A binder for this site on the urease accessory protein UreE from Myroides had to cover a chemically mixed surface. Nonpolar side chains from a helix and nearby strands lay beside charged groups, amides and a histidine. Burying nonpolar surface is generally favorable, but burying a polar group costs it its water, a loss that a well-placed partner must repay.

The target sequence, possibly a single domain of the protein, was: MQEPIYIDEVQFQETLIERVDWFEIEWFETQKHLFKRTTKQGIELHIERKQGHIWQQGDVLYCNGRLLAQVVVKPTLTIQFSVTNGAPIADFTYYIGNRHLPIFIEKETNQLLVPYDGQLYEQVIAKFPTYITLVKQPLHATMLLTQQQTQV

The starting design, a 72-residue minibinder, was: GEERRELLIKIIKELKKMSKESKVAKEVYEIIIHLLKLRGKTVEELTDSEVEGYLLAYNVLMKYYSEKYPNQ

Here is the predicted structure of the unmutated complex.
Amino acid sequence: MQEPIYIDEVQFQETLIERVDWFEIEWFETQKHLFKRTTKQGIELHIERKQGHIWQQGDVLYCNGRLLAQVVVKPTLTIQFSVTNGAPIADFTYYIGNRHLPIFIEKETNQLLVPYDGQLYEQVIAKFPTYITLVKQPLHATMLLTQQQTQV
Amino acid sequence: GEERRELLIKIIKELKKMSKESKVAKEVYEIIIHLLKLRGKTVEELTDSEVEGYLLAYNVLMKYYSEKYPNQ
């Protein structure tokens, strides 16, 4: 039986470290307080953080100064909406927002991404047939569009 | 709720005011007003979910047009 390792320190590093084990999380797990999960190489880690902590790709996990793994966000199937002009963008984003679904933006391309759901996909492909592509990629917390408003 | 509806009303008023001096505000305002007319509802008539739809659309449109027309 393998004893679990309790993580006691987390430090962010933007770039992935070479030859380091991966602690894989799903895009929807970034606010989770407690993990009891096996790393990619088979090491069981127990991690507990304060409520309000946001996990992100690049977080490095330590126990007693020993580096154990780095957090990596798993790729997931996404519905990508091709950004071409303002009116279709507004229609699509209204549709998603009205359903309280999360929407993400790819910073380099400004493409919009929504986590895949089969019923949602059927609805959006019917409504926006020339705009929709399925793409498998990670959805990082930094890509999530908040509904906060800045002063105009 | 009521706070989010008031925010949407405020945003639309500010967009209208700024549209004479900002190409970004003009483009966003015209699209939002067009969608309200197309759906046949005033902001007061929107459900809470529909208000969130317009707020998200506003956010994305502002990003899109601000990048398309920088400093405008």

All structures and binding effects described here were computed rather than measured, and remain predictions however plausible they seem.

The binder's third helix initially made most of the contacts, with its first and second helices contributing at the sides. Each mutant was made from, and compared with, the best design so far, called the reference.

## Mutant 1: V60P

Val60, in the binder's third helix, rested against the target's Ile89, Thr93 and Leu112. With proline there, the design was far less likely to bind, by the model, and no reliable bound arrangement emerged. Proline lacks the backbone NH that a helix needs, so it probably distorted the helix as well as removing valine's fit.

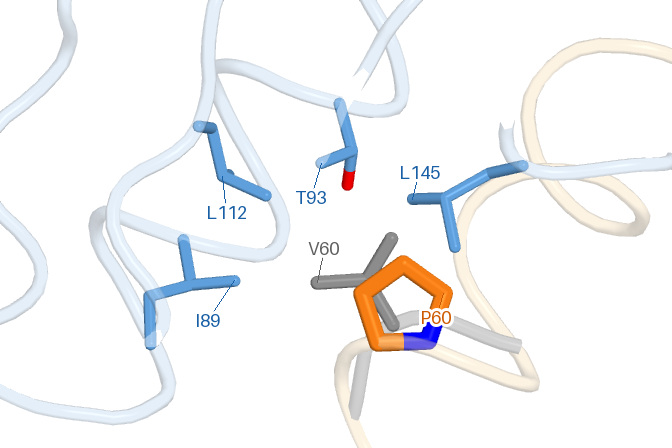
V60P laid onto the earlier design's pose, with the old side chain gray, the new one orange, and target Ile89, Thr93, Leu112 and Leu145 blue. Dashes in these pictures mark polar contacts in a single prediction; the text counts only contacts that most of the models share.

## Mutant 2: R39K

In the binder's second helix, Arg39 formed a salt bridge with target Asp91 and leaned on Tyr94. Lysine was predicted to boost binding, and this mutant became the reference. Lys39 kept both interactions, despite lying near the target's positive Lys127. Binder Leu35 gained contact with target Tyr94 and binder Lys10 with target Val152, while binder Asn59 lost a hydrogen bond to the backbone of target Thr146. The smaller charged group may have let neighboring side chains settle better.

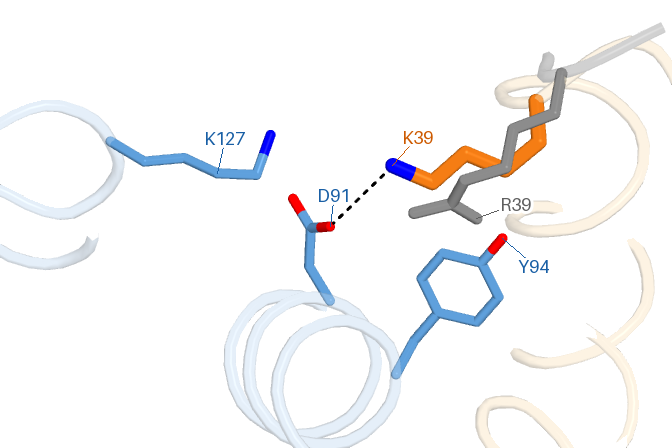
R39K beside target Asp91, Tyr94 and Lys127.

## Mutant 3: V60A

This mutation trimmed binder Val60, the partner of target Ile89, Thr93 and Leu112, to alanine. Predicted binding diminished sharply. Ala60 reached only Thr93, and the binder's Lys39 lost its salt bridge. Since alanine suits helices well, the likely cause was lost nonpolar bulk, suggesting that this position needed to fill space as well as stay helical.

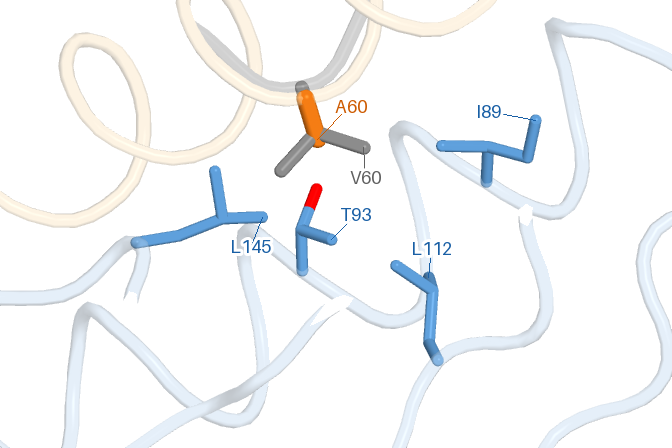
V60A among target Ile89, Thr93, Leu112 and Leu145.

## Mutant 4: L56I

Leu56, on the binder's third helix, lay against target Thr93, Gly97 and Ile103. Its isomer isoleucine made binding much less likely in the model. The binder shifted, placing Ile56 against target Ile105 and Lys107, and first-helix contacts with target Val152 were lost. Isoleucine branches closer to the backbone than leucine, so shape apparently mattered even at equal size.

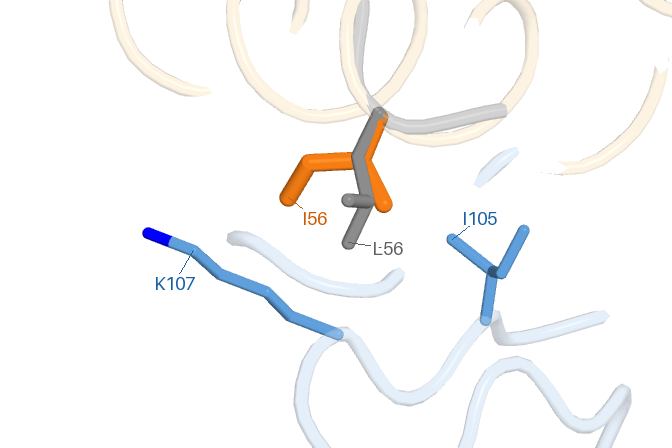
L56I with target Ile105 and Lys107, the old binder laid onto the new pose.

## Mutant 5: E50Y

Near the start of the third helix, binder Glu50 touched target Tyr94 and hydrogen-bonded through its backbone to target Asn98. Tyrosine was predicted to diminish binding greatly, and the mutant could not be placed with confidence. A backbone bond can in principle survive a substitution, so the bulky ring or the lost charge was the more likely cause.

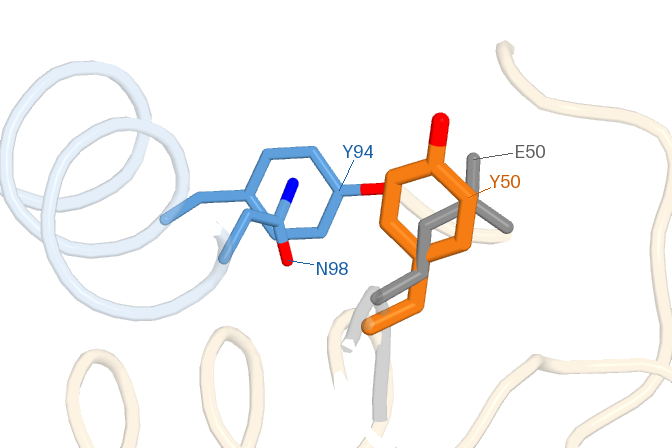
E50Y with target Tyr94 and Asn98.

## Mutant 6: N59D

Asn59 of the binder's third helix only grazed target Leu145, Thr146 and Thr150. Changing it to aspartate left the design far less likely to bind, by the model. Asp59 held no consistent contact, and binder Tyr58 lost a hydrogen bond to the backbone of target Gln151. Aspartate has nearly the same shape but is charged and cannot donate a side-chain hydrogen bond, which may have made it a poor neighbor for this loop.

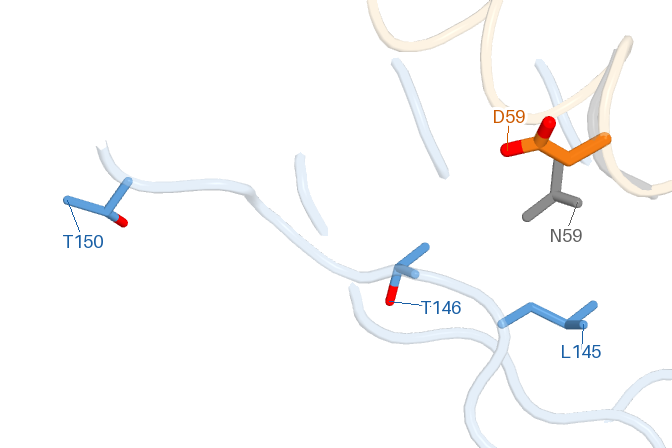
N59D near target Leu145, Thr146 and Thr150.

## Mutant 7: R4Y

From the binder's first helix, Arg4 lay along target Gln147 and hydrogen-bonded to its backbone. Tyrosine strongly diminished the computed binding. Tyr4 touched and hydrogen-bonded to target Gln148 instead, and binder Glu52 and Leu56 gained interactions with target His100 and Leu145, respectively. These contacts did not explain so large a loss, although arginine's reach or charge may have mattered.

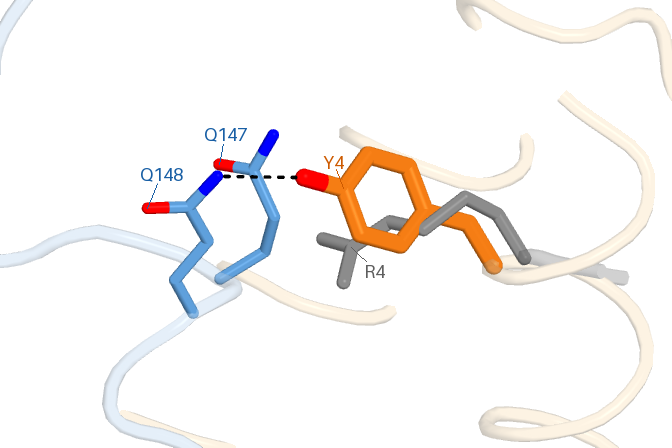
R4Y beside target Gln147 and Gln148.

## Mutant 8: S49D

Binder Ser49, at the start of the third helix, hydrogen-bonded to target Asn98 and also touched His100. The model rated the aspartate mutant much less likely to bind. Asp49 still touched Asn98 but hydrogen-bonded to His100, and binder Ala57 lost contact with target Ala90. Adding a carboxylate to an already acidic stretch of the binder may have cost more than the new bond returned.

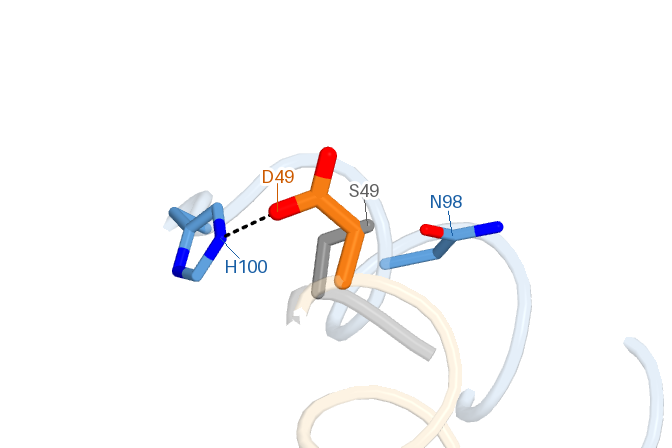
S49D with target Asn98 and His100.

## Mutant 9: G53A

Gly53, in the binder's third helix, faced target Thr93, Tyr94, Gly97 and Asn98 with only faint contact. Adding alanine's methyl group was predicted to diminish binding severely. Ala53 pressed on Tyr94, Gly97 and Asn98, and nearby hydrogen bonds rearranged: binder Glu50 lost its backbone bond to Asn98 and gained a bond to Tyr94. Glycine probably allowed the helices to approach so closely that even a methyl acted as a wedge.

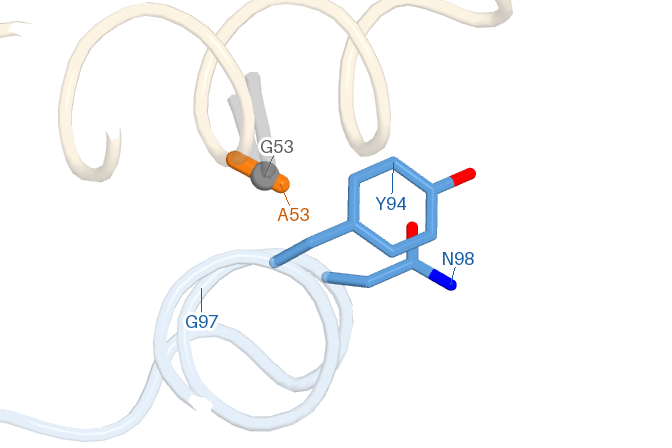
G53A opposite target Tyr94, Gly97 and Asn98.

## Mutant 10: E52L

Glu52, also in the binder's third helix, rested against target His100. With leucine in its place, modelled binding became far less likely, and no dependable complex was found. Glutamate may have provided a polar partner for the histidine that leucine could not replace, though there was no trustworthy structure to check this against.

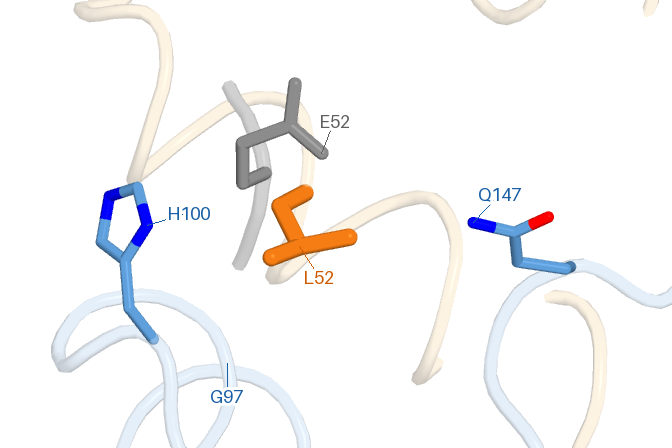
E52L with target Gly97, His100 and Gln147.

## Mutant 11: K63Y

Toward the far end of the third helix, binder Lys63 merely brushed target Leu145. Tyrosine boosted predicted binding, making R39K+K63Y the reference. Tyr63 lay against target Ile105 and Leu145 and hydrogen-bonded to Asn110. Its binder neighbor Tyr64 gained contacts with target Asn110 and Leu112, including a hydrogen bond to the Asn110 backbone. Tyrosine seemed to suit this mixed patch, offering a ring to cover nonpolar surface and a hydroxyl for its polar border.

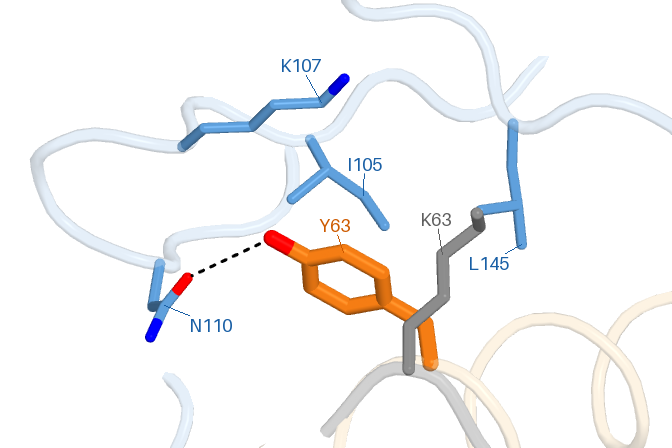
K63Y among target Ile105, Lys107, Asn110 and Leu145.

## Mutant 12: L7M

Leu7 of the binder's first helix touched target Thr150. Methionine left predicted binding about the same and was not carried forward. Met7 made no lasting contact with the target, which suggested that this contact with the target's tail had contributed little.

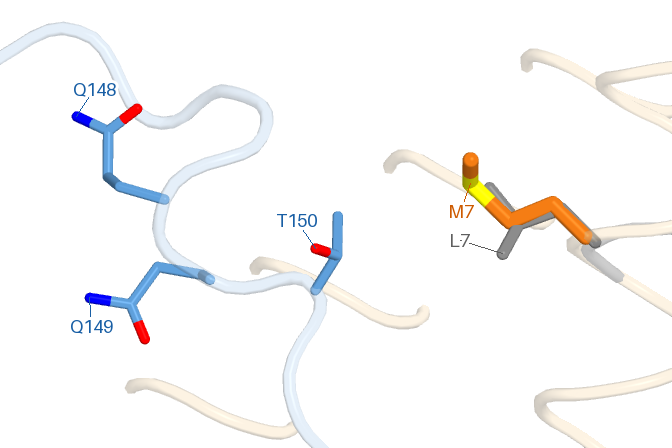
L7M near target Gln148, Gln149 and Thr150.

## Mutant 13: L61R

Binder Leu61, in the third helix, covered target Gly86, Ile89 and Ala90. By the model, arginine made the design far less likely to bind. Arg61 only skimmed Ile89, binder Ile31 and Tyr65 came away from Gly86, and binder Leu35 left target Tyr94. A long, charged side chain was probably hard to accommodate on this largely nonpolar patch.

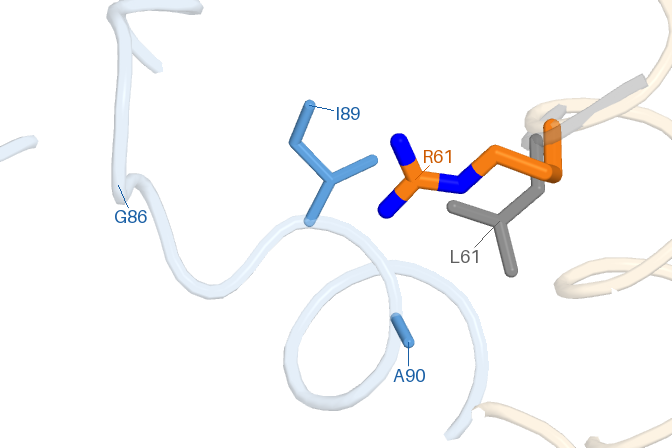
L61R beside target Gly86, Ile89 and Ala90.

## Mutant 14: A57I

One helical turn beyond Gly53, binder Ala57 made light contact with target Ala90, Thr93 and Tyr94. Isoleucine was expected to diminish binding greatly. Ile57 met those residues more fully, but binder Glu50, Leu56 and Leu61 lost contact with target Tyr94, Ile96 and Ala90, respectively. As with G53A, added bulk appeared to gain local contact at the expense of the fit along the helix.

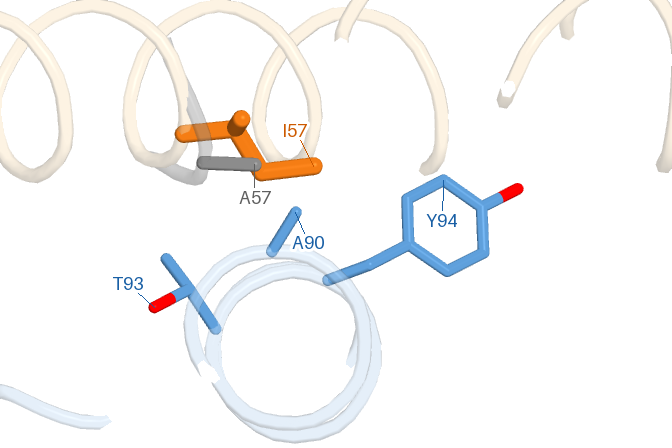
A57I opposite target Ala90, Thr93 and Tyr94.

## Mutant 15: E14L

Glu14, in the binder's first helix, lay against Val152, the last residue of the target sequence. The leucine mutant was about as likely to bind in the model, so the reference stood. Leu14 scarcely reached Val152. Chain ends are often mobile, and this one may have offered no firm surface for a nonpolar partner.

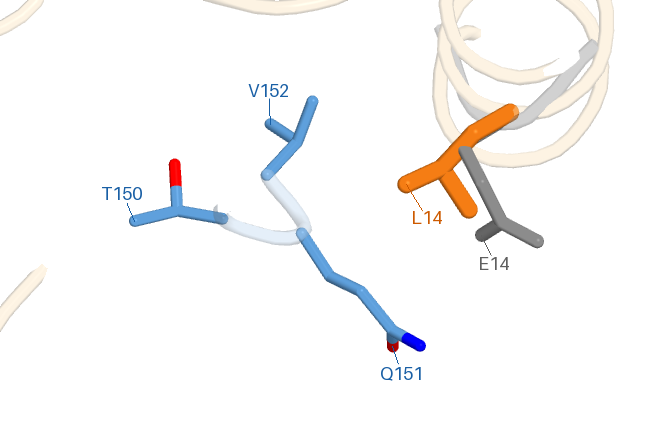
E14L near target Thr150, Gln151 and Val152.

## Mutant 16: G53K

Lysine replaced binder Gly53, which had sat close to target Tyr94, Gly97 and Asn98. Binding became much less likely by the model, which found no convincing placement for the mutant. Together with the alanine result, this pointed to a lack of room for a side chain, whether charged or neutral.

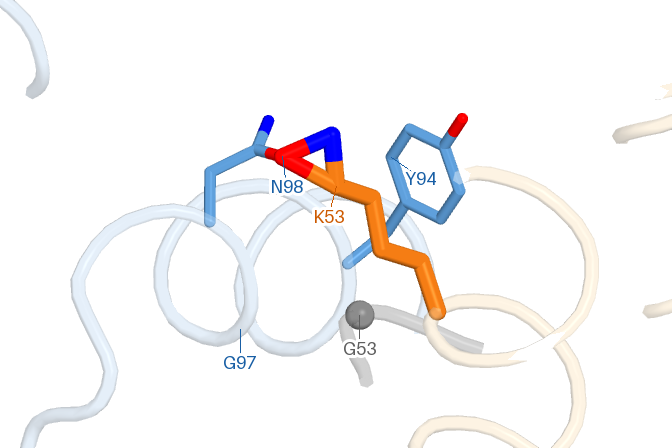
G53K with target Tyr94, Gly97 and Asn98.

## Mutant 17: I31E

Ile31, in the binder's second helix, touched target Gly86. Glutamate was predicted to boost binding, and the mutation was kept. Glu31 only grazed target Ala90, while binder Leu61 and Tyr65 lost contact with Gly86. The contacts did not account for the gain, though a charged side chain may have suited a partly exposed position at the edge of the interface.

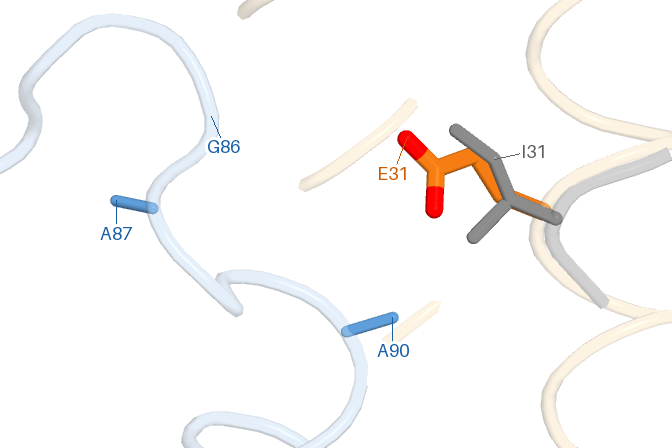
I31E beside target Gly86, Ala87 and Ala90.

## What this target wants from a binder

The best design overall carried I31E+R39K+K63Y and was, by the model, far more likely to bind than the starting design.

Its sequence was: GEERRELLIKIIKELKKMSKESKVAKEVYEEIIHLLKLKGKTVEELTDSEVEGYLLAYNVLMYYYSEKYPNQ

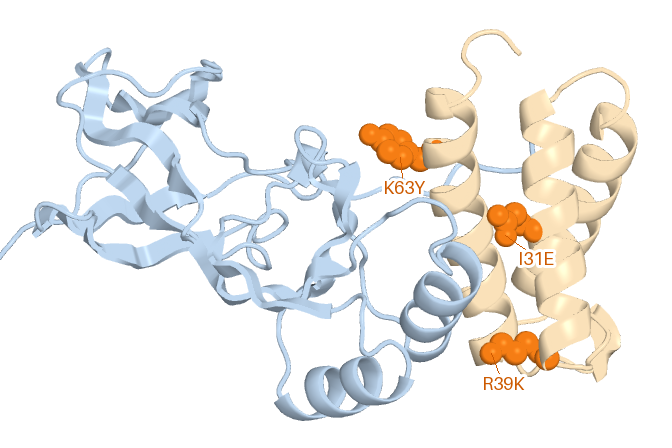
The final complex, with the target pale blue, the binder pale orange, and the side chains of I31E+R39K+K63Y as orange spheres.

The predictions favored an intact third helix with well-fitted nonpolar side chains. In the final design, binder Leu56 met target Ile96, Gly97 and Ile103, binder Val60 met target Thr93, Leu112 and Leu145, and binder Leu61 covered target Ala90. The binder's Tyr63 and Tyr64 extended this surface over target Ile105 while hydrogen-bonding to Asn110. Where the helix passed closest to the target, the model preferred the binder's small Gly53 and Ala57.

Around that core, the predictions favored polar residues: binder Ser49, Glu50 and Glu52 beside target Tyr94, Asn98 and His100, and binder Lys39 paired with target Asp91. They also favored glutamate at binder position 31 and keeping Arg4 and neutral Asn59, whereas positions 7 and 14 tolerated the mutations tried.

The changes to avoid in the binder, by the model, were proline or lost bulk at 60, altered branching at 56, added bulk at 53 or 57, new charge at 49, 59 or 61, and large uncharged replacements for the glutamates at 50 and 52. Extra contact at a mutated residue was a poor guide to predicted binding unless the rest of the helix kept its fit.